Student: The target is a three-helix bundle dimerization domain-containing protein from Mycobacteriales, possibly just one domain of it: MPTIGEEALIDEVHQRLAQKYAHVSPSEVSAAVDAALMNFERSSIRDFVPLLVERRASAQLAKGGAAPAVASEPAVT

The starting design is a 71-residue minibinder: SEEELAEAADRELREYVDEIERRVERLAREHADDPEKRRLFARTRDGLRAYREGRIGEARDAFAEFNRRMQ

Where do the two meet?

Tutor: The site centers on the target's hydrophobic F40, I45, F48, L51 and L52, bordered by its charged R42, D47, R55 and R56. The binder's first helix lays L5, A9, E12, L13, Y16 and E19 along it. Its second helix supplies Y51, and its third I56, R60 and F63, all against target F48. Every structure and outcome here is a prediction, with no measured affinity behind it.

Student: The first variant edits the binder with L13H and R60Q. L13 rests on target I45, F48 and L52, while R60 touches target F48 and forms a salt bridge with target D47. How does it fare?

Tutor: It underperforms in silico, so the start remains the incumbent, our best design so far. No reliable pose emerges. Lost hydrophobic packing, the lost charge pair, or both could be responsible.

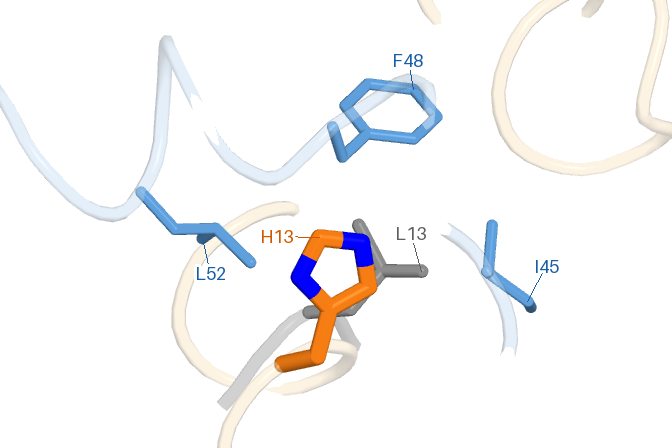
L13H is overlaid on the earlier pose, with the old side chain gray, the new one orange, and target I45, F48 and L52 blue. Dashes in these pictures mark polar contacts in a single prediction; the text counts only contacts that most of the models share.

Student: What about A6S, in the first helix? The alanine only grazes target R42.

Tutor: It comes out about level in silico, and the incumbent stays. Serine makes no lasting target contact, so swapping these small side chains at the rim probably matters little.

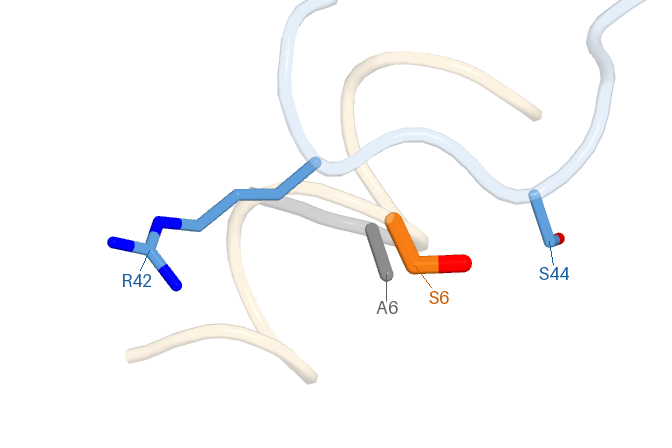
A6S is shown with target R42 and S44.

Student: Next come Y16Q and Y51R. Y16 lies across target F48, L51, L52 and R55, and Y51 meets target F48.

Tutor: This variant underperforms badly in silico and cannot be placed with confidence. Replacing two rings with flexible polar chains probably uncovers the hydrophobic patch, though their shares cannot be separated.

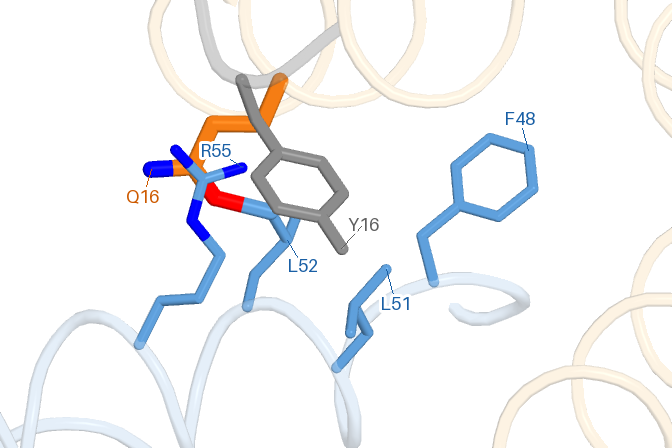
Y16Q is shown with target F48, L51, L52 and R55.

Student: And V17I? That first-helix valine has no stable contact with the target.

Tutor: It outperforms the incumbent in silico, so V17I is carried forward. Isoleucine has no stable target contact either, leaving the gain unexplained by the interface. Its extra carbon might improve the binder's own packing.

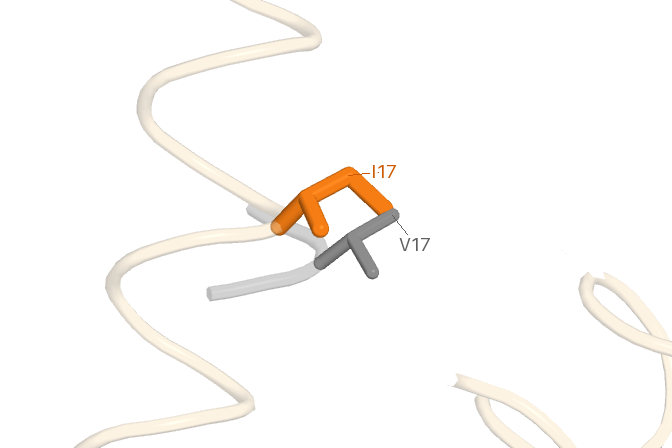
V17I is shown with no target residue near enough to draw.

Student: How about N67R, in the third helix, where asparagine just brushes target L51?

Tutor: The variant underperforms in silico. Arginine hydrogen-bonds to the backbone of target L51 and leans on target E54. Those added contacts don't explain the drop, although pinning down a long, flexible chain may cost more than it returns.

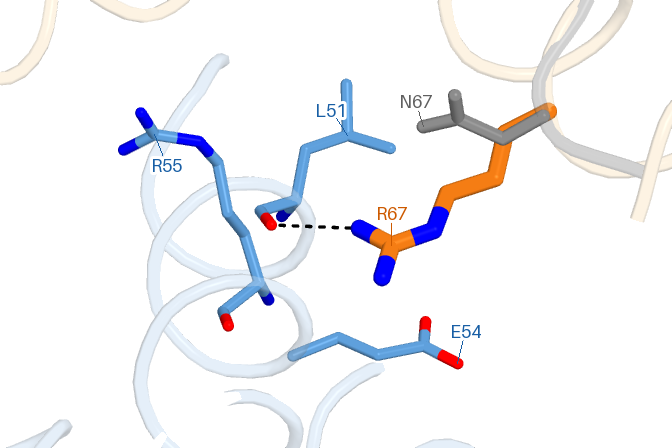
N67R is shown with target L51, E54 and R55.

Student: What happens with A6Y and M70Q? A6 skims target R42, and M70, in the third helix, has no regular target partner.

Tutor: Together they underperform in silico. Y6 settles against target R42, while Q70 still has no partner. Elsewhere, binder A9 gains packing on target F40 relative to the incumbent, but binder E12 loses its salt bridge to target R55. The bulky ring may shift the first helix, though neither edit is tested alone.

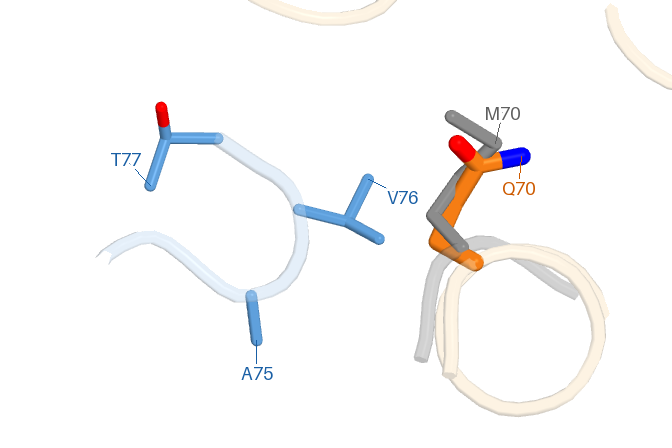
M70Q is shown with target A75, V76 and T77.

Student: Then L27I with F63H? L27, in the first helix, makes no persistent target contact, and F63 sits against target F48.

Tutor: In silico, the pair underperforms by a wide margin, with no trustworthy pose. I suspect the more polar histidine is a poor partner for target F48, but L27I could also disturb the binder's fold.

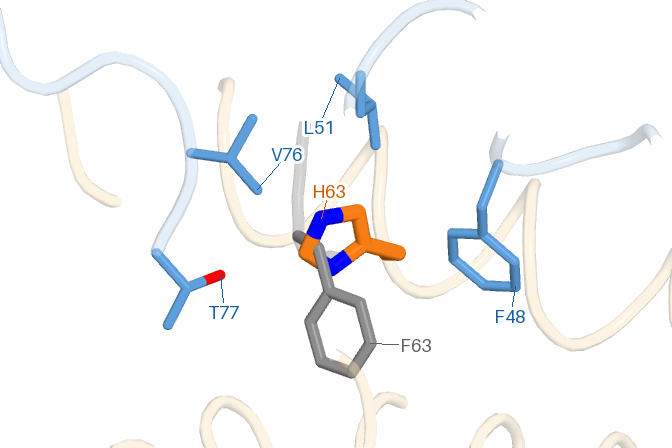
F63H is shown with target F48, L51, V76 and T77.

Student: What of I56L and G57P, in the third helix? In the incumbent, I56 contacts target I45, D47 and F48, and G57 grazes target D47.

Tutor: This variant outperforms in silico, and both edits join V17I. L56 keeps target D47 and F48, and P57 still only grazes that aspartate. Binder A9 gains packing on target F40, and binder A59 on target F48. Proline may stiffen the start of the helix, or leucine may let it seat better.

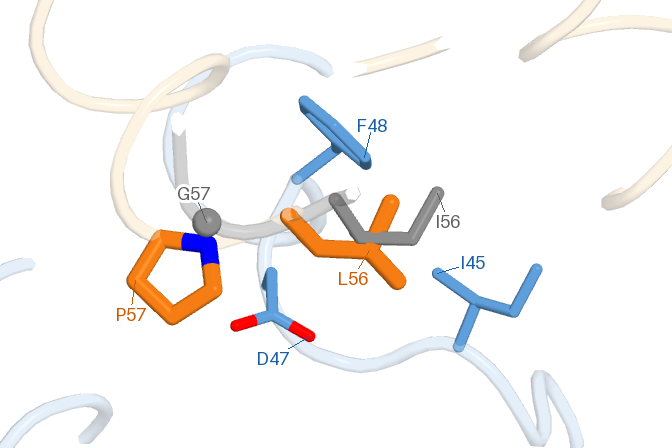
I56L and G57P are shown with target I45, D47 and F48.

Student: Now take E12M and L56I. E12 rests on target F40 and forms salt bridges with target R55 and R56; L56 touches target D47 and F48.

Tutor: The combination underperforms in silico. M12 lies against target F40 and R56 but cannot form salt bridges, while I56 regains target I45. Losing the charge pairs is a plausible cause, though the variant also undoes one of the edits just adopted.

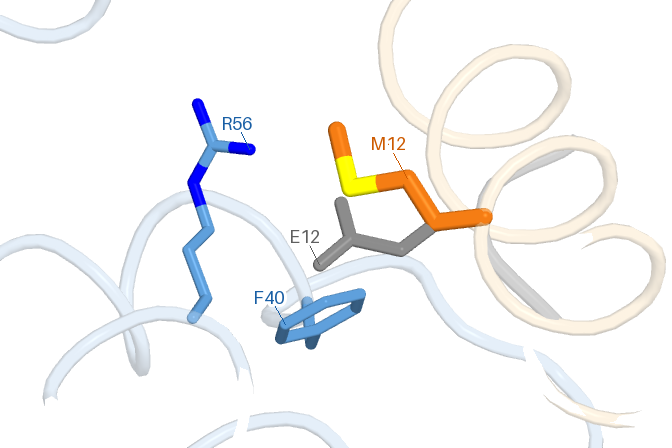
E12M is shown with target F40 and R56, the old binder overlaid on the new pose.

Student: Suppose N67R comes with Q71N? N67 lightly touches target L51, and Q71, at the binder's tail, has no settled target contact.

Tutor: That underperforms the incumbent in silico. R67 forms a salt bridge with target E54 but also approaches target R16, and N71 skims target K20. Repulsion between the arginines may offset the new bridge here.

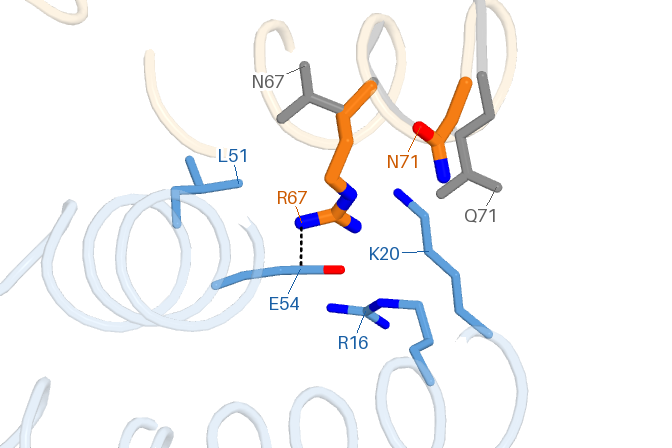
N67R and Q71N are shown with target R16, K20, L51 and E54.

Student: How do L5I and A9K do? In the first helix, L5 brushes target N39 and R42, and A9 nestles against target F40 and S43.

Tutor: They underperform heavily in silico. I5 has no steady hold on the target, and K9 keeps target F40 but loses S43. Lysine may be too long for that spot, or unwelcome near the target's arginines, and isoleucine may contribute too.

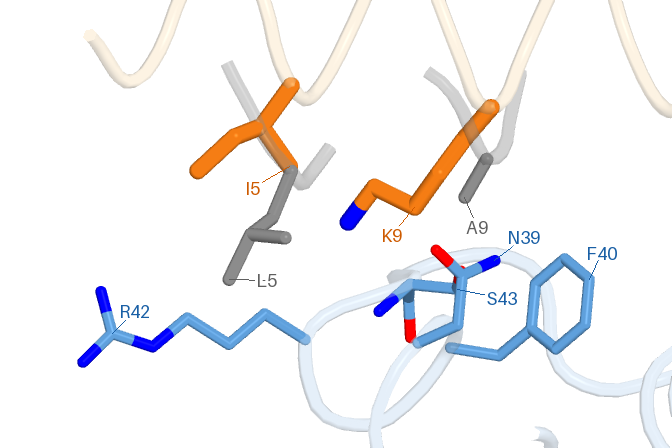
A9K and L5I are shown with target N39, F40, R42 and S43.

Student: And Y16R alone? The tyrosine now covers target L51, L52 and R55.

Tutor: It underperforms sharply in silico. The arginine keeps target L51 and R55 but loses L52. Binder E2 also comes off target R42, while binder R60 reaches target L9. The target's leucines probably need a broad ring over them, and a positive charge is a poor neighbor for target R55.

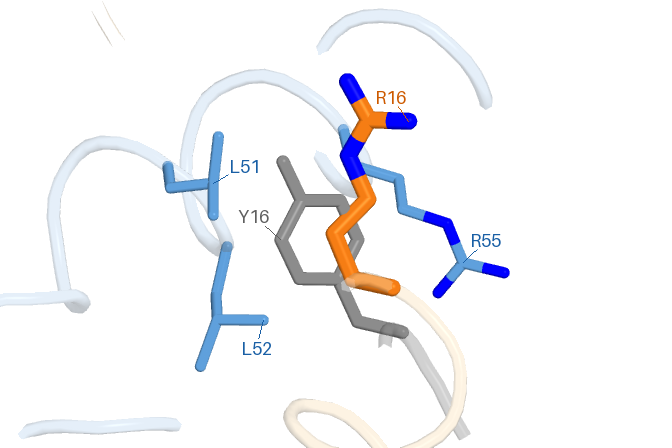
Y16R is shown with target L51, L52 and R55.

Student: What about E12D with L13E? E12 meets target F40, R55 and R56, and L13 sits among target I45, F48 and L52.

Tutor: The variant underperforms severely in silico, and its pose is uncertain. Glutamate at 13 would push a charge into a hydrophobic cluster, while the shorter aspartate at 12 may struggle to reach both arginines. Either could hurt.

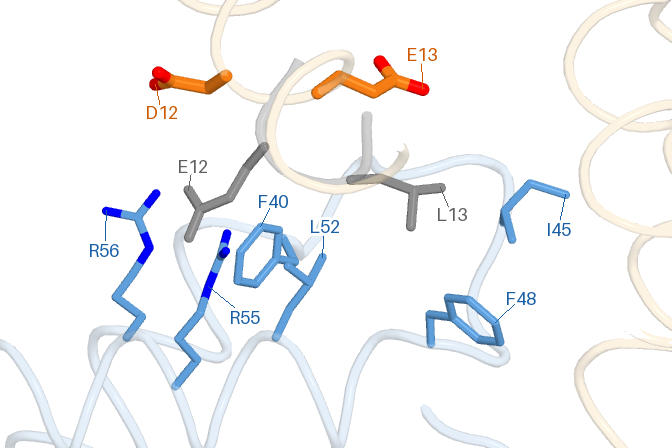
E12D and L13E are shown with target F40, I45, F48, L52, R55 and R56.

Student: How does N67R fare by itself on this incumbent? The asparagine still just grazes target L51.

Tutor: It underperforms in silico here too. R67 lies against target E54 and forms a salt bridge with it, so the contacts again don't account for the result. An attractive new pair need not improve the whole design.

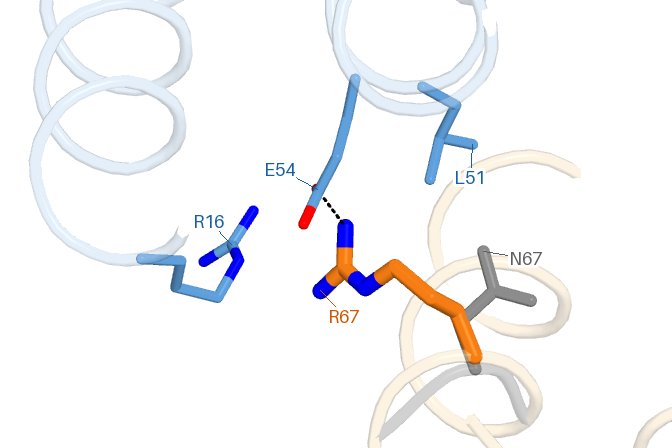
N67R is shown with target R16, L51 and E54.

Student: Consider L56F and P57A. L56 rests on target D47 and F48, while P57 brushes target D47.

Tutor: The pair outperforms in silico, giving an incumbent with I17, F56 and A57. F56 spans target I45, D47 and F48, A57 still brushes that aspartate, and binder R60 gains packing on target L51. Isoleucine reaches the same three residues, so any benefit from the ring probably lies in covering them more fully. Alanine may share the credit, and proline is evidently not essential.

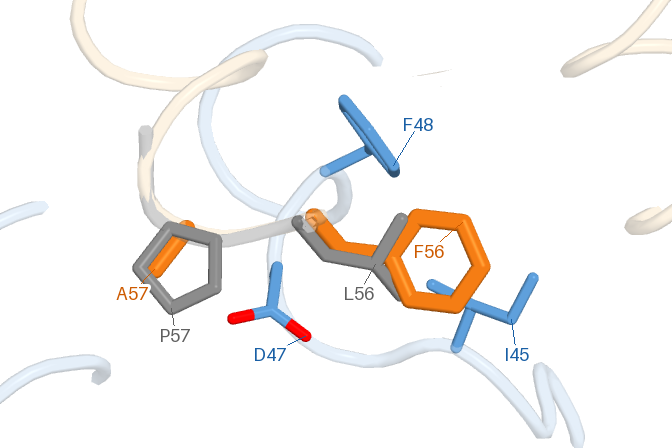
L56F and P57A are shown with target I45, D47 and F48.

Student: What do L5R and N67R do together? L5 leans on target R42, and N67 skims target L51.

Tutor: In silico they underperform. R5 makes only glancing contact with target M38 and N39, as R67 does with target L51 and E54. Target R42 may repel R5, but N67R underperforms alone on earlier incumbents, so the cost of L5R is unclear.

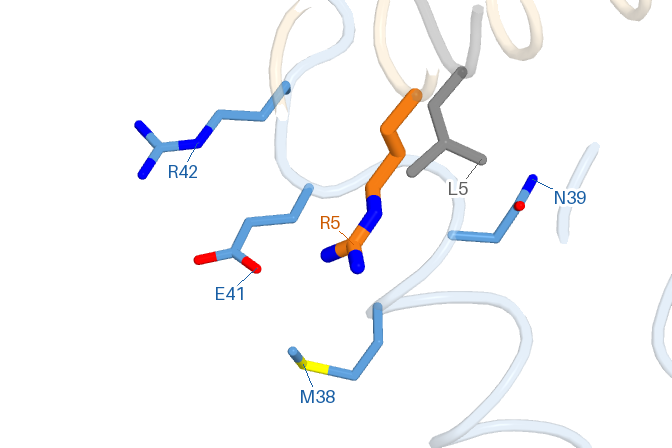
L5R is shown with target M38, N39, E41 and R42.

Student: And A9I with Y16F? A9 touches target F40 and S43; Y16 touches target L51, L52 and R55.

Tutor: The result is roughly a tie in silico, and neither edit is kept. Both new residues retain those partners, though binder E2 loses its packing on target R42, and binder L13 on target I45. This suggests that the ring at 16 matters more than its hydroxyl, unless the two edits offset each other.

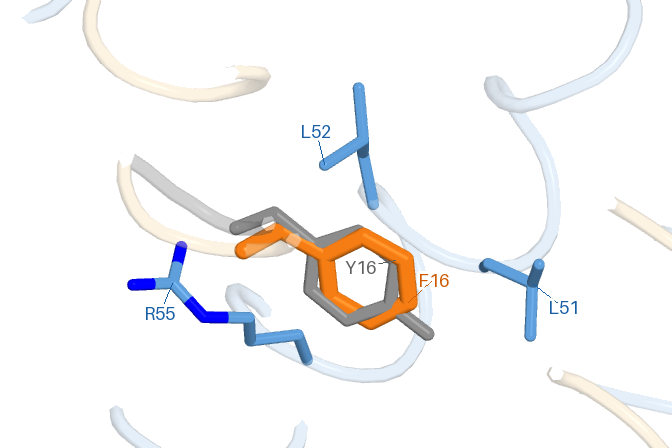
Y16F is shown with target L51, L52 and R55.

Student: How about L13F, where leucine sits against target I45, F48 and L52?

Tutor: By a large margin, it underperforms in silico. Phenylalanine touches the same residues, so the contacts alone give no explanation. The likely issue is shape, with a rigid ring fitting poorly in a space that suits leucine.

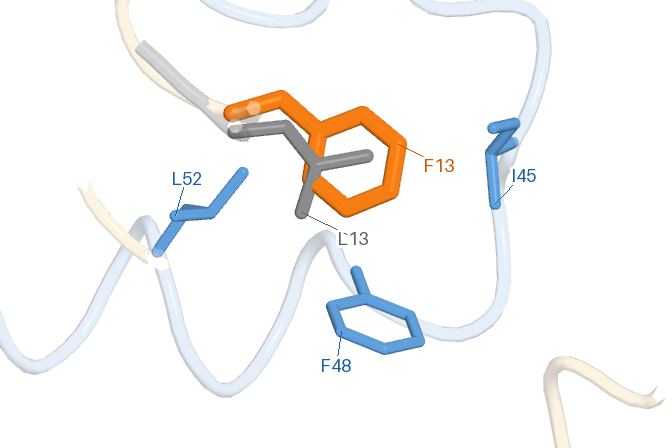
L13F is shown with target I45, F48 and L52.

Student: What about E12K and F63S? E12 rests on target F40 and pairs with target R55 and R56, while F63 covers target F48 and L51.

Tutor: This variant underperforms greatly in silico, and no dependable pose emerges. Lysine would face two like charges, and serine would remove a broad hydrophobic contact. Both are plausible causes.

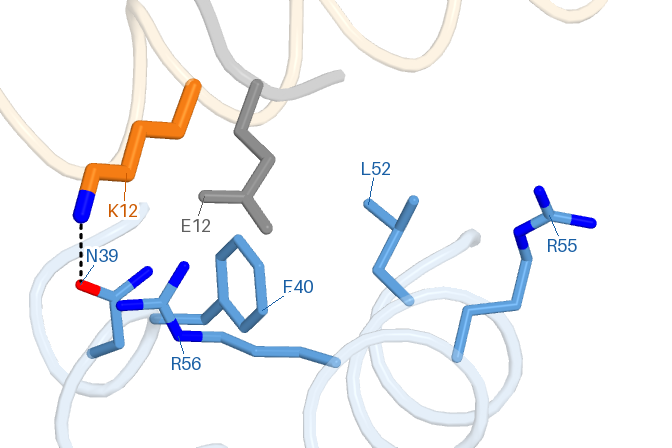
E12K is shown with target N39, F40, L52, R55 and R56.

Student: Which design comes out best overall?

Tutor: The one carrying V17I, I56F and G57A relative to the start: SEEELAEAADRELREYIDEIERRVERLAREHADDPEKRRLFARTRDGLRAYREGRFAEARDAFAEFNRRMQ

It far outperforms the starting design in silico, and its interface is predicted with confidence.

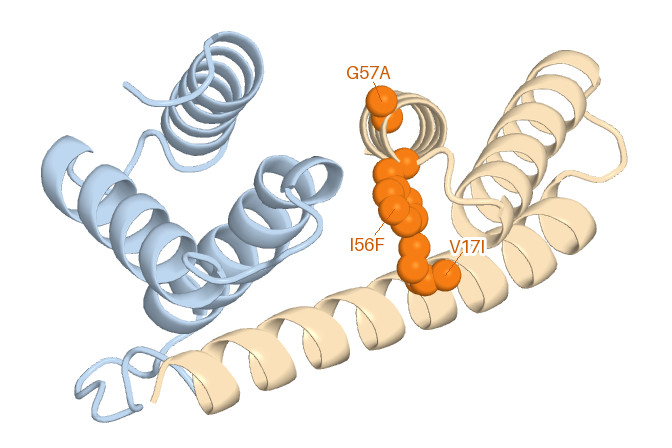
The final complex is shown with the target pale blue, the binder pale orange, and side chains that differ from the start as orange spheres.

Student: So what does this target want from a binder?

Tutor: The predictions favor a closely fitted hydrophobic center. On the binder, that means leucine at 13 against target I45, F48 and L52, and an aromatic ring at 16 over target L51 and L52. Binder Y51, F56, A59 and F63 surround target F48. Isoleucine is favored at 17, despite having no steady target contact.

Around that center, they favor complementary charges: binder E12 with target R55 and R56, and binder R60 with target D47. Binder E2 and E19 also pair with target R42 and R55, respectively, though no edit tests them. Nonpolar residues seem to suit binder positions 5 and 9.

The clearest things to avoid, each seen as a single edit, are phenylalanine at 13 and arginine at 16 or 67. Paired edits also argue, less directly, against polar residues at 13 or 63, positive charges at 5, 9 or 12, and giving up the glutamate that reaches both target arginines.